# Designing an antibody Fv against flagellin

The target is flagellin, possibly a single domain of it: MSGNEQIVNAYFEPADNIPIELDQNKTQDKIKFGVEARICAVSVSHGNNDYVIVSLKKPEDTRPFWKAKFESGLNGQIFIQPIPKNGLTELEVSIEPKEGTQIADSVIVNISYI

The starting Fv, numbered sequentially along each chain: VH: EVQLQESGAELMKPGASVKISCKATGYLSNYLDIEWIKQRPGHSLEWIGEIWLVIDDAYYNEKVKGKVTFTADASSNTAYMQLSSLTSEDSAVYYCAREYPDTYYWGQGTTLTVSS VL: DIELTQSPATLSVTPGDSVSLSCRASQSVSSDLHWYQQKSHESPRLLIKYVDQLESGIPSRFSGSGSGTDFTLSINSVETEDFGVYFCQQDDGGVLTFGGGTKLDIK

Here is the predicted structure of the unmutated complex.
Amino acid sequence: MSGNEQIVNAYFEPADNIPIELDQNKTQDKIKFGVEARICAVSVSHGNNDYVIVSLKKPEDTRPFWKAKFESGLNGQIFIQPIPKNGLTELEVSIEPKEGTQIADSVIVNISYI
Amino acid sequence: EVQLQESGAELMKPGASVKISCKATGYLSNYLDIEWIKQRPGHSLEWIGEIWLVIDDAYYNEKVKGKVTFTADASSNTAYMQLSSLTSEDSAVYYCAREYPDTYYWGQGTTLTVSS
Amino acid sequence: DIELTQSPATLSVTPGDSVSLSCRASQSVSSDLHWYQQKSHESPRLLIKYVDQLESGIPSRFSGSGSGTDFTLSINSVETEDFGVYFCQQDDGGVLTFGGGTKLDIK
């Protein structure tokens, strides 16, 4: 493999999924991938009255590499070019309520990666 | 591809406030992040902060605390930077920029001149 | 914040010379390190992304290398249009920082 000996194998590996349950008492969690990975999709399911903000961050960073709001129900984002560009071995997933609101119901965040 | 168009040059008096805009066009996502960068004449580039345009959420360099406010209009894909209590040290070119996965896109810059 | 220290501050060269510009980080950085050229009264122009990836449309005489805290921009056989200021930039996932720049003067 030129430059990165894992690249050929990455072309043939299927995407994998890890669900995370977060709530007002557990507003963040970490995923350890075991290998260098990149995120190819996020789906979020929740029943709160207002949108919830979901953040993706490398644990060592001070700000997220991706942040978006998710309305109540099931919603998702697919990344045609998986993120972050330089990959990560650990992911921190965090939730925040809309300003002036509370997270009253759990939030399921499903992380798809390659 | 993304294009960033900034508002025109500004000539301001000390103590005034100014609002600079950055309109994004082209391929846009629901997670568009706009960086703001300052360059004084003869100096290097200085990161002011960023705004996640769609959710109107901002992160600031601690060095600009109290000077700068970011806002956004998601419907027009436009980010704004307001500078308050202008002094001659605010005279600079202000760039907006965006990293898209494989490259960086820069606005053309807005020149701000603060003189009495 | 990660400080980026560029050296030399100014470099005067003759067209055809080969040069190397240094960028040192105050602590280890990931591969999210980039190089820009800036000419008078223009926005910065991306040359090299992610340490060693040449941006589309940039001549192959430009190259990048390095890891950890030490990074280098190389220009093989400098041309007269290469004058300007060169900056390195990193993103540690929280604060973007830029080097102080190296001014390349063409004799």

All structures and changes in binding described here are computational predictions, and none has been confirmed by measurement.

## CDR-H1, CDR-L3 and the middle of CDR-H2

Round 1 is VH Y31I, and the predicted call is worse. In the starting design, VH Tyr31 in CDR-H1 lies against Trp66, Gln77 and Phe79 on the target's strands. Isoleucine makes no lasting contact with the target. The shorter, branched side chain probably cannot cover the same surface, and it has no polar group to offer instead. The starting design remains the current lead.

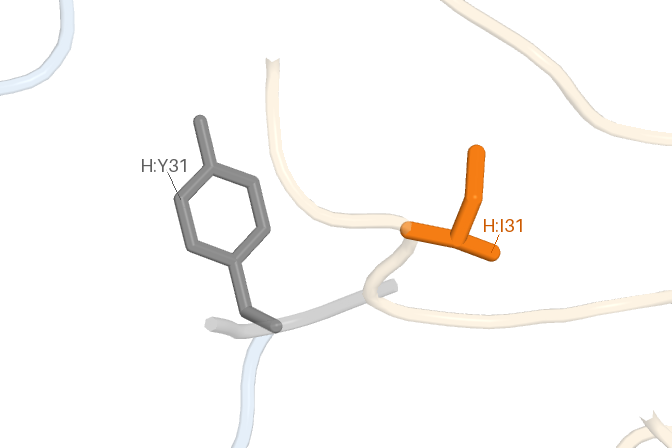
VH Y31I with the old binder laid onto the new pose and no target residue near enough to draw; close-ups show old side chains in gray, new ones in orange and target residues in blue. Throughout, dashed lines are the polar contacts of just the one model drawn; the text goes by what most predictions agree on, which may be fewer bonds.

In round 2, the binder with VL V95F should bind flagellin far less avidly than the current lead. VL Val95 in CDR-L3 has no stable target contact, and with phenylalanine the complex cannot be modelled reliably, so contacts do not explain the loss. One possibility is that the ring disturbs neighboring VL Gly93 and Gly94, whose backbones hydrogen-bond to the target.

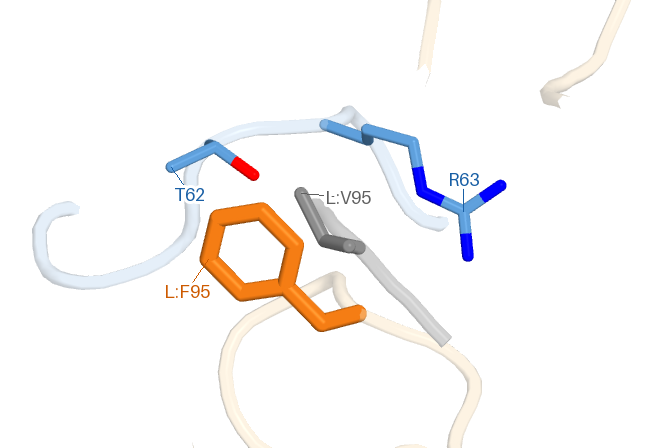
VL V95F with target Thr62 and Arg63.

In round 3, swapping in VH W52Y and VL L96Q is expected to leave a much weaker binder. VH Trp52 in CDR-H2 rests on target Phe65, Trp66 and Lys67, while VL Leu96 in CDR-L3 only grazes target Arg63. The variant has no dependable docked structure. Shrinking the broad indole ring is a plausible cause, but the two swaps cannot be separated.

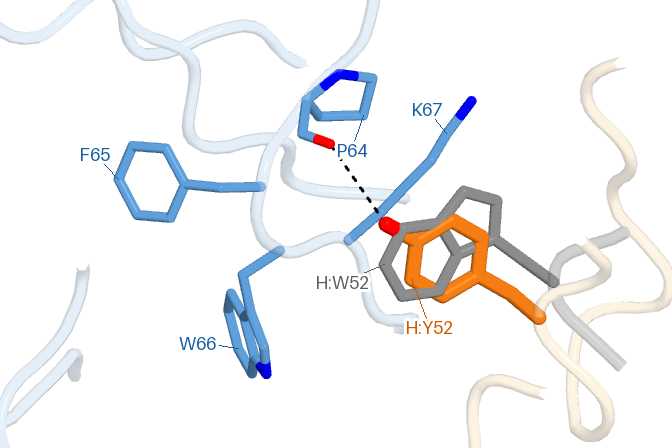
VH W52Y with target Pro64, Phe65, Trp66 and Lys67.

## Around target Arg63

Round 4 tests VH E50D, which on its own appears to disfavor binding in the model. VH Glu50 in CDR-H2 packs against Arg63, a target loop residue, and forms a salt bridge with it. Aspartate keeps the charge but is one methylene shorter, and the variant's placement is uncertain. The inference is that the acid needs the right reach as well as the right charge.

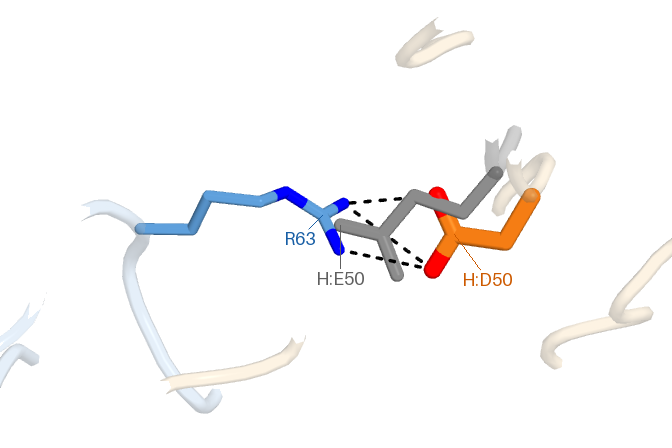
VH E50D with target Arg63.

Round 5 is VH Y59F, and the predicted call is no real difference. VH Tyr59 in CDR-H2 lies against target Arg63 and Pro64 and hydrogen-bonds to target Lys67. Phenylalanine keeps the packing and gives up the hydrogen bond, which suggests that the hydroxyl adds little. As with any tie here, the current lead stays unchanged.

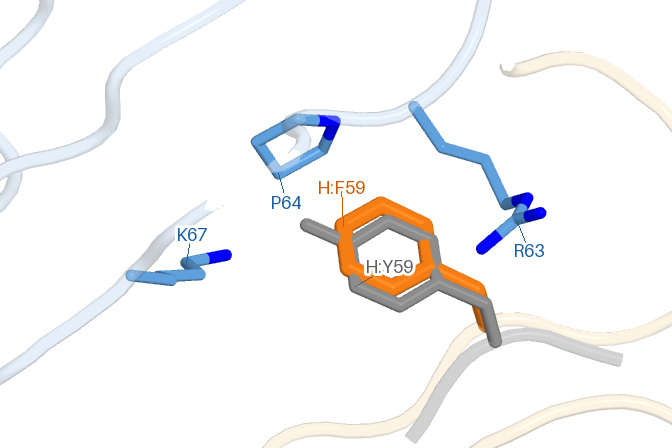
VH Y59F with target Arg63, Pro64 and Lys67.

In round 6, the binder with VH E50K and VH Y59L should bind far less avidly than the current lead. Lysine replaces a salt-bridge partner of target Arg63 with a like charge, and leucine removes the ring that covers target Arg63 and Pro64. No trustworthy complex emerges. Both changes could hurt, and their shares are unknown.

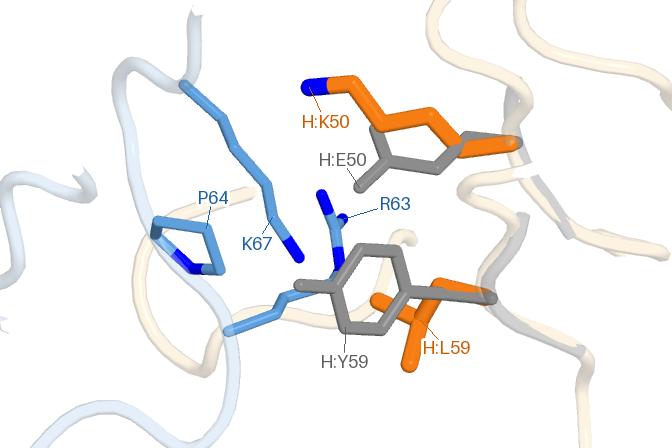
VH E50K and Y59L, laid onto the earlier design's pose, with target Arg63, Pro64 and Lys67.

In round 7, swapping in VH E35R is expected to leave an about equally good binder. VH Glu35 in CDR-H1 only brushes target Arg63, and the new arginine puts a positive charge close to it. Repulsion would be the natural guess, and the contacts do not explain the tolerance. An acid near Arg63 is evidently not always an important partner for it.

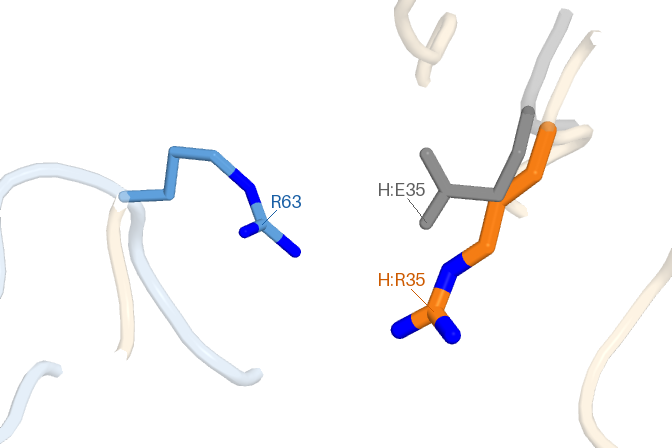
VH E35R with target Arg63.

## The tip of CDR-H2 and the CDR3 loops

Round 8 tests VH I55V, which on its own appears to favor binding in the model. VH Ile55 sits against target Lys67, Ala68 and Lys69. Valine keeps these contacts and adds target Ile53. Elsewhere, VH Val54 now meets target Lys69, and VH Asp102 meets target Gln81. The smaller side chain may let the loop settle more closely on the strands. This variant becomes the current lead.

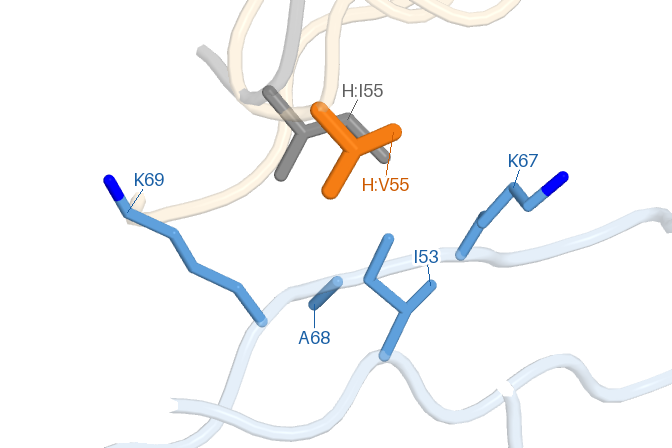
VH I55V with target Ile53, Lys67, Ala68 and Lys69.

Round 9 combines VH V55I with VL G94R, and the predicted call is about the same. The restored isoleucine touches target Ile53, Lys67 and Lys69 but no longer packs against Ala68, so reaching Ile53 is not unique to valine. VL Arg94 keeps glycine's backbone hydrogen bond to target Arg63 and adds packing against target Thr62. That might offset the reversal at VH 55, though the pair cannot show it. The current lead keeps VH Val55 and VL Gly94.

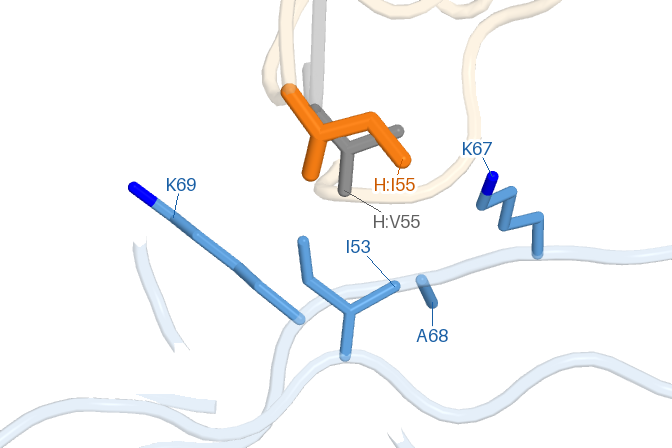
VH V55I with target Ile53, Lys67, Ala68 and Lys69.

In round 10, the binder with VH V54F and VH P101G should bind more avidly than the current lead. VH Val54 packs against target Lys69, which phenylalanine only skims. In CDR-H3, VH Pro101 lightly touches target Gln81 and Lys85, and glycine keeps just the faint contact with Gln81. These contacts do not account for the gain. A change in loop shape is possible, but neither swap can be credited alone. Both enter the current lead.

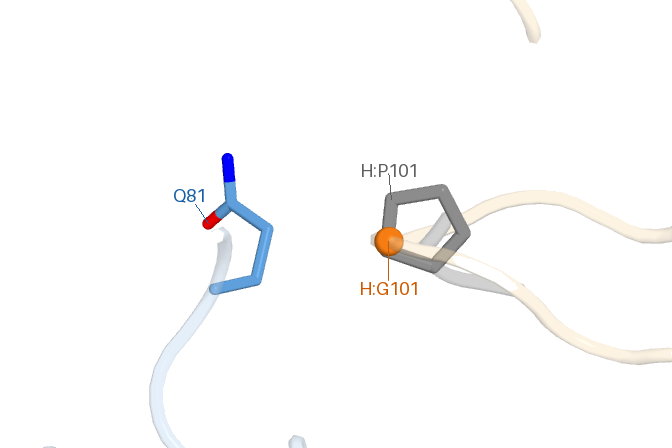
VH P101G with target Gln81.

In round 11, swapping in VL G93L is expected to leave a weaker binder. VL Gly93 forms backbone-to-backbone hydrogen bonds with target Thr62 and Arg63. Leucine keeps the bonding to Thr62 and gains packing against target Glu60, but loses the bond to Arg63. Glycine's small size and conformational freedom probably let the two backbones pair in a way that extra packing cannot replace.

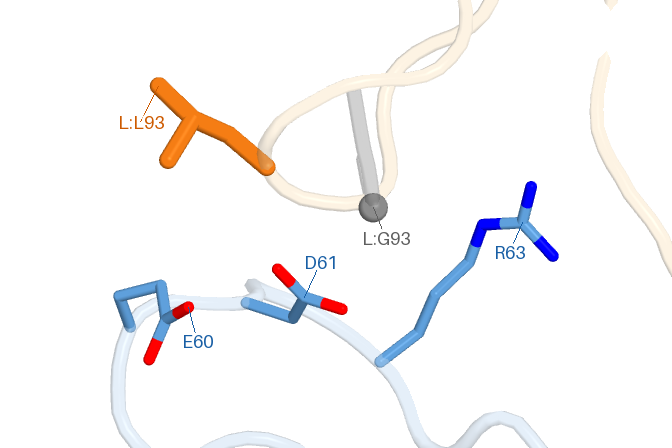
VL G93L with target Glu60, Asp61 and Arg63.

## CDR-H1 and CDR-H3 along the target's strands

Round 12 tests VH Y31L, which on its own appears to disfavor binding strongly in the model. In the current lead, VH Tyr31 covers target Trp66, Ala68, Gln77 and Phe79. Leucine holds on to Trp66 and Ala68 but loses Gln77 and Phe79. Like isoleucine earlier, it seems to give up part of the ring's footprint without supplying another kind of interaction.

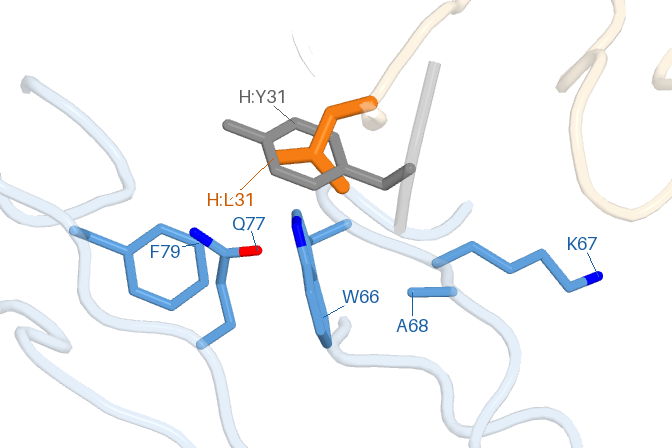
VH Y31L with target Trp66, Lys67, Ala68, Gln77 and Phe79.

Round 13 is VH Y100F, and the predicted call is essentially no change. Neither tyrosine nor phenylalanine at this CDR-H3 position makes a persistent target contact. The hydroxyl thus has no apparent interface role to lose, and the current lead keeps its tyrosine.

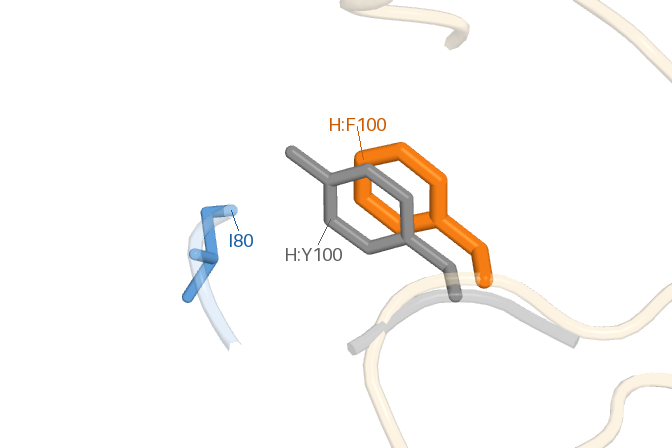
VH Y100F with target Ile80.

In round 14, the binder with VH Y31D should bind more avidly than the current lead. Aspartate gives up tyrosine's packing against target Ala68, Gln77 and Phe79, stays against Trp66, and forms hydrogen bonds to Trp66 and Gln77. Tryptophan and glutamine both carry NH groups that can donate to a carboxylate. These bonds probably more than repay the lost ring, which isoleucine and leucine side chains cannot do. A patch rich in aromatics need not call for a hydrophobic partner. VH Asp31 joins the current lead.

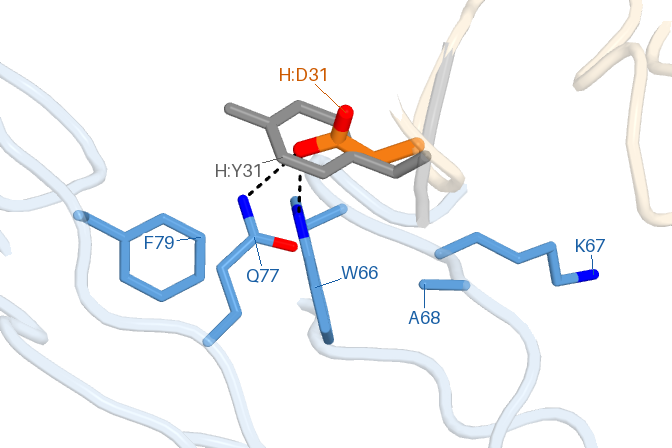
VH Y31D with target Trp66, Lys67, Ala68, Gln77 and Phe79.

## The light-chain loops and the face around target Lys67

In round 15, swapping in VL G94N and VL L96N is expected to leave a binder of about the same strength. VL Asn94 keeps the backbone hydrogen bond to target Arg63, and it both packs against and hydrogen-bonds to target Thr62. VL Asn96 grazes Arg63 just as leucine does. Meanwhile, VL Gly93 loses its backbone-to-backbone bond with Thr62, so gains and losses may cancel. Neither swap is kept.

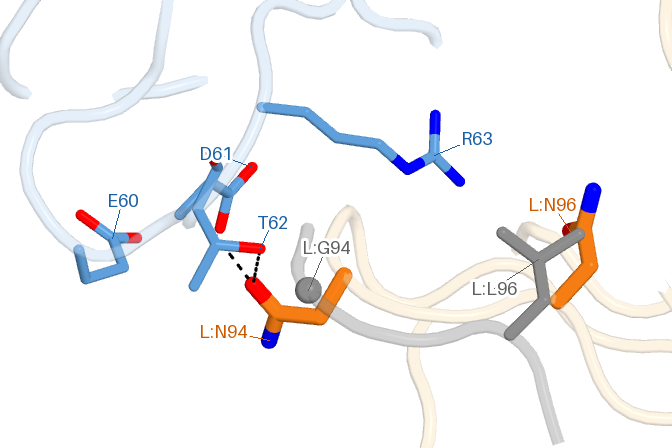
VL G94N and L96N with target Glu60, Asp61, Thr62 and Arg63.

Round 16 pairs VH W52F with VH D57L, and together they appear to disfavor binding strongly in the model. Phenylalanine touches target Pro64 and Lys67 but loses tryptophan's contacts with Phe65 and Trp66. In the same loop, VH Leu57 still lies against target Lys67, without aspartate's salt bridge to it. The swap also removes a like-charge approach to target Glu96, but any relief is apparently outweighed. Either loss could drive the result.

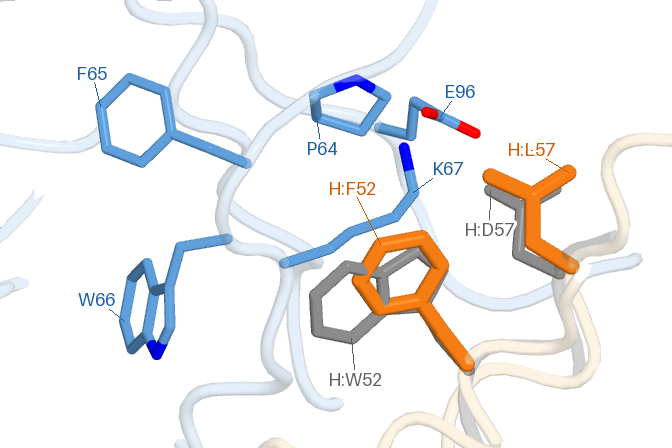
VH W52F and D57L with target Pro64, Phe65, Trp66, Lys67 and Glu96.

Round 17 combines VH W52L with VL S31Q, and the predicted call is much worse. Of tryptophan's partners, leucine keeps only target Lys67. In CDR-L1, the hydrogen bond from VL Ser31 to target Asn86 fades to a glancing contact. VH Phe54 gains a backbone hydrogen bond to target Lys69, but VH Val55 loses its packing against target Ile53, and VH Asp57 its packing against Lys67. This suggests that Trp52 helps seat the whole loop, although its effect is not isolated.

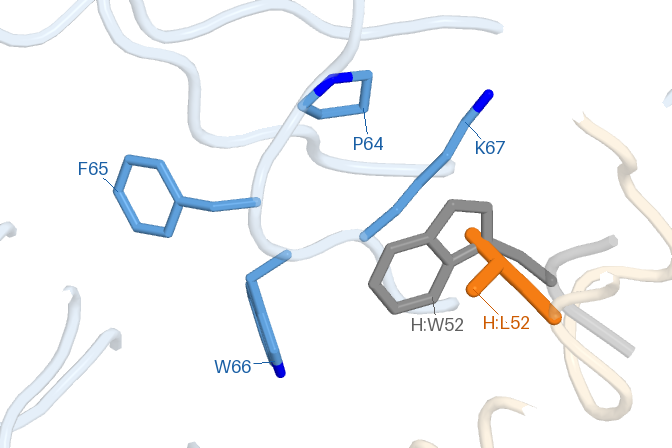
VH W52L with target Pro64, Phe65, Trp66 and Lys67.

In round 18, the binder with VH N30V and VL Y50T should bind less avidly than the current lead. VH Asn30 in CDR-H1 skims target Lys67, Ala68 and Lys69, while valine skims only the first two. In CDR-L2, threonine still touches target Lys85, as VL Tyr50 does. A ring may cover the lysine's long chain better, but these modest contact changes do not pin down the cause.

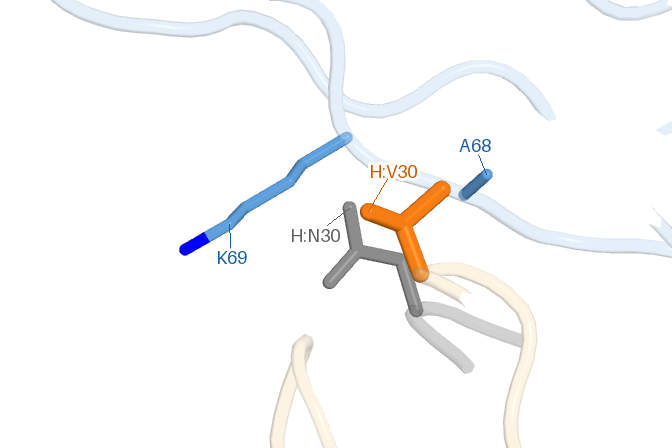
VH N30V with target Ala68 and Lys69.

## What flagellin asks of a binder

The best design overall is the lead from round 14, carrying VH Y31D, V54F, I55V and P101G with an unchanged VL. Its interface is modelled with confidence, and it is predicted to bind far better than the starting Fv.

Its sequence is: VH: EVQLQESGAELMKPGASVKISCKATGYLSNDLDIEWIKQRPGHSLEWIGEIWLFVDDAYYNEKVKGKVTFTADASSNTAYMQLSSLTSEDSAVYYCAREYGDTYYWGQGTTLTVSS VL: DIELTQSPATLSVTPGDSVSLSCRASQSVSSDLHWYQQKSHESPRLLIKYVDQLESGIPSRFSGSGSGTDFTLSINSVETEDFGVYFCQQDDGGVLTFGGGTKLDIK

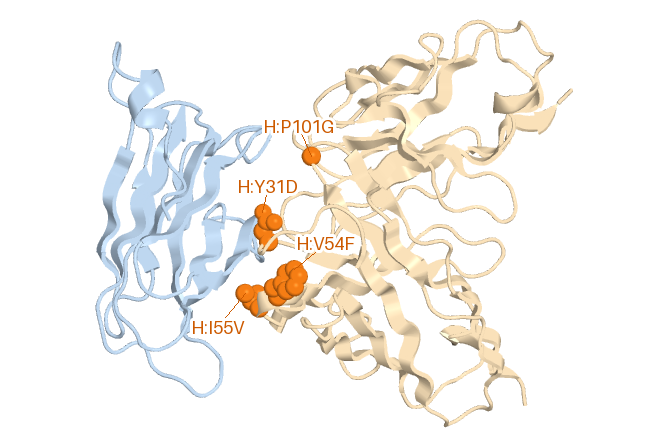
The whole final complex, with the target in pale blue, the binder in pale orange and side chains that differ from the start as orange spheres.

Around target Arg63, the predictions favor a long acid at VH Glu50, in a site shared with the salt bridge from VL Asp91 and packing from VH Trp47. An aromatic ring serves at VH 59, with or without a hydroxyl. Glycine is favored at VL 93, where the backbone pairs with target Thr62 and Arg63, whereas VL 94 appears more tolerant.

On the strands, the predictions favor aspartate at VH 31 to hydrogen-bond with target Trp66 and Gln77, and a compact valine at VH 55. They also favor keeping VH Trp52 across target Phe65 to Lys67 and VH Asp57 paired with Lys67, though these are changed only alongside other swaps. VH Phe54 and Gly101 are supported only as a pair. At the edge of the site, target Lys85 meets VH Asp102, VL Tyr50 and VL Gln53, and target Asn86 hydrogen-bonds to VL Ser31.

The predictions argue against isoleucine or leucine at VH 31, a shortened or reversed charge at VH 50, smaller residues at VH 52, and added bulk at VL 93 or VL 95.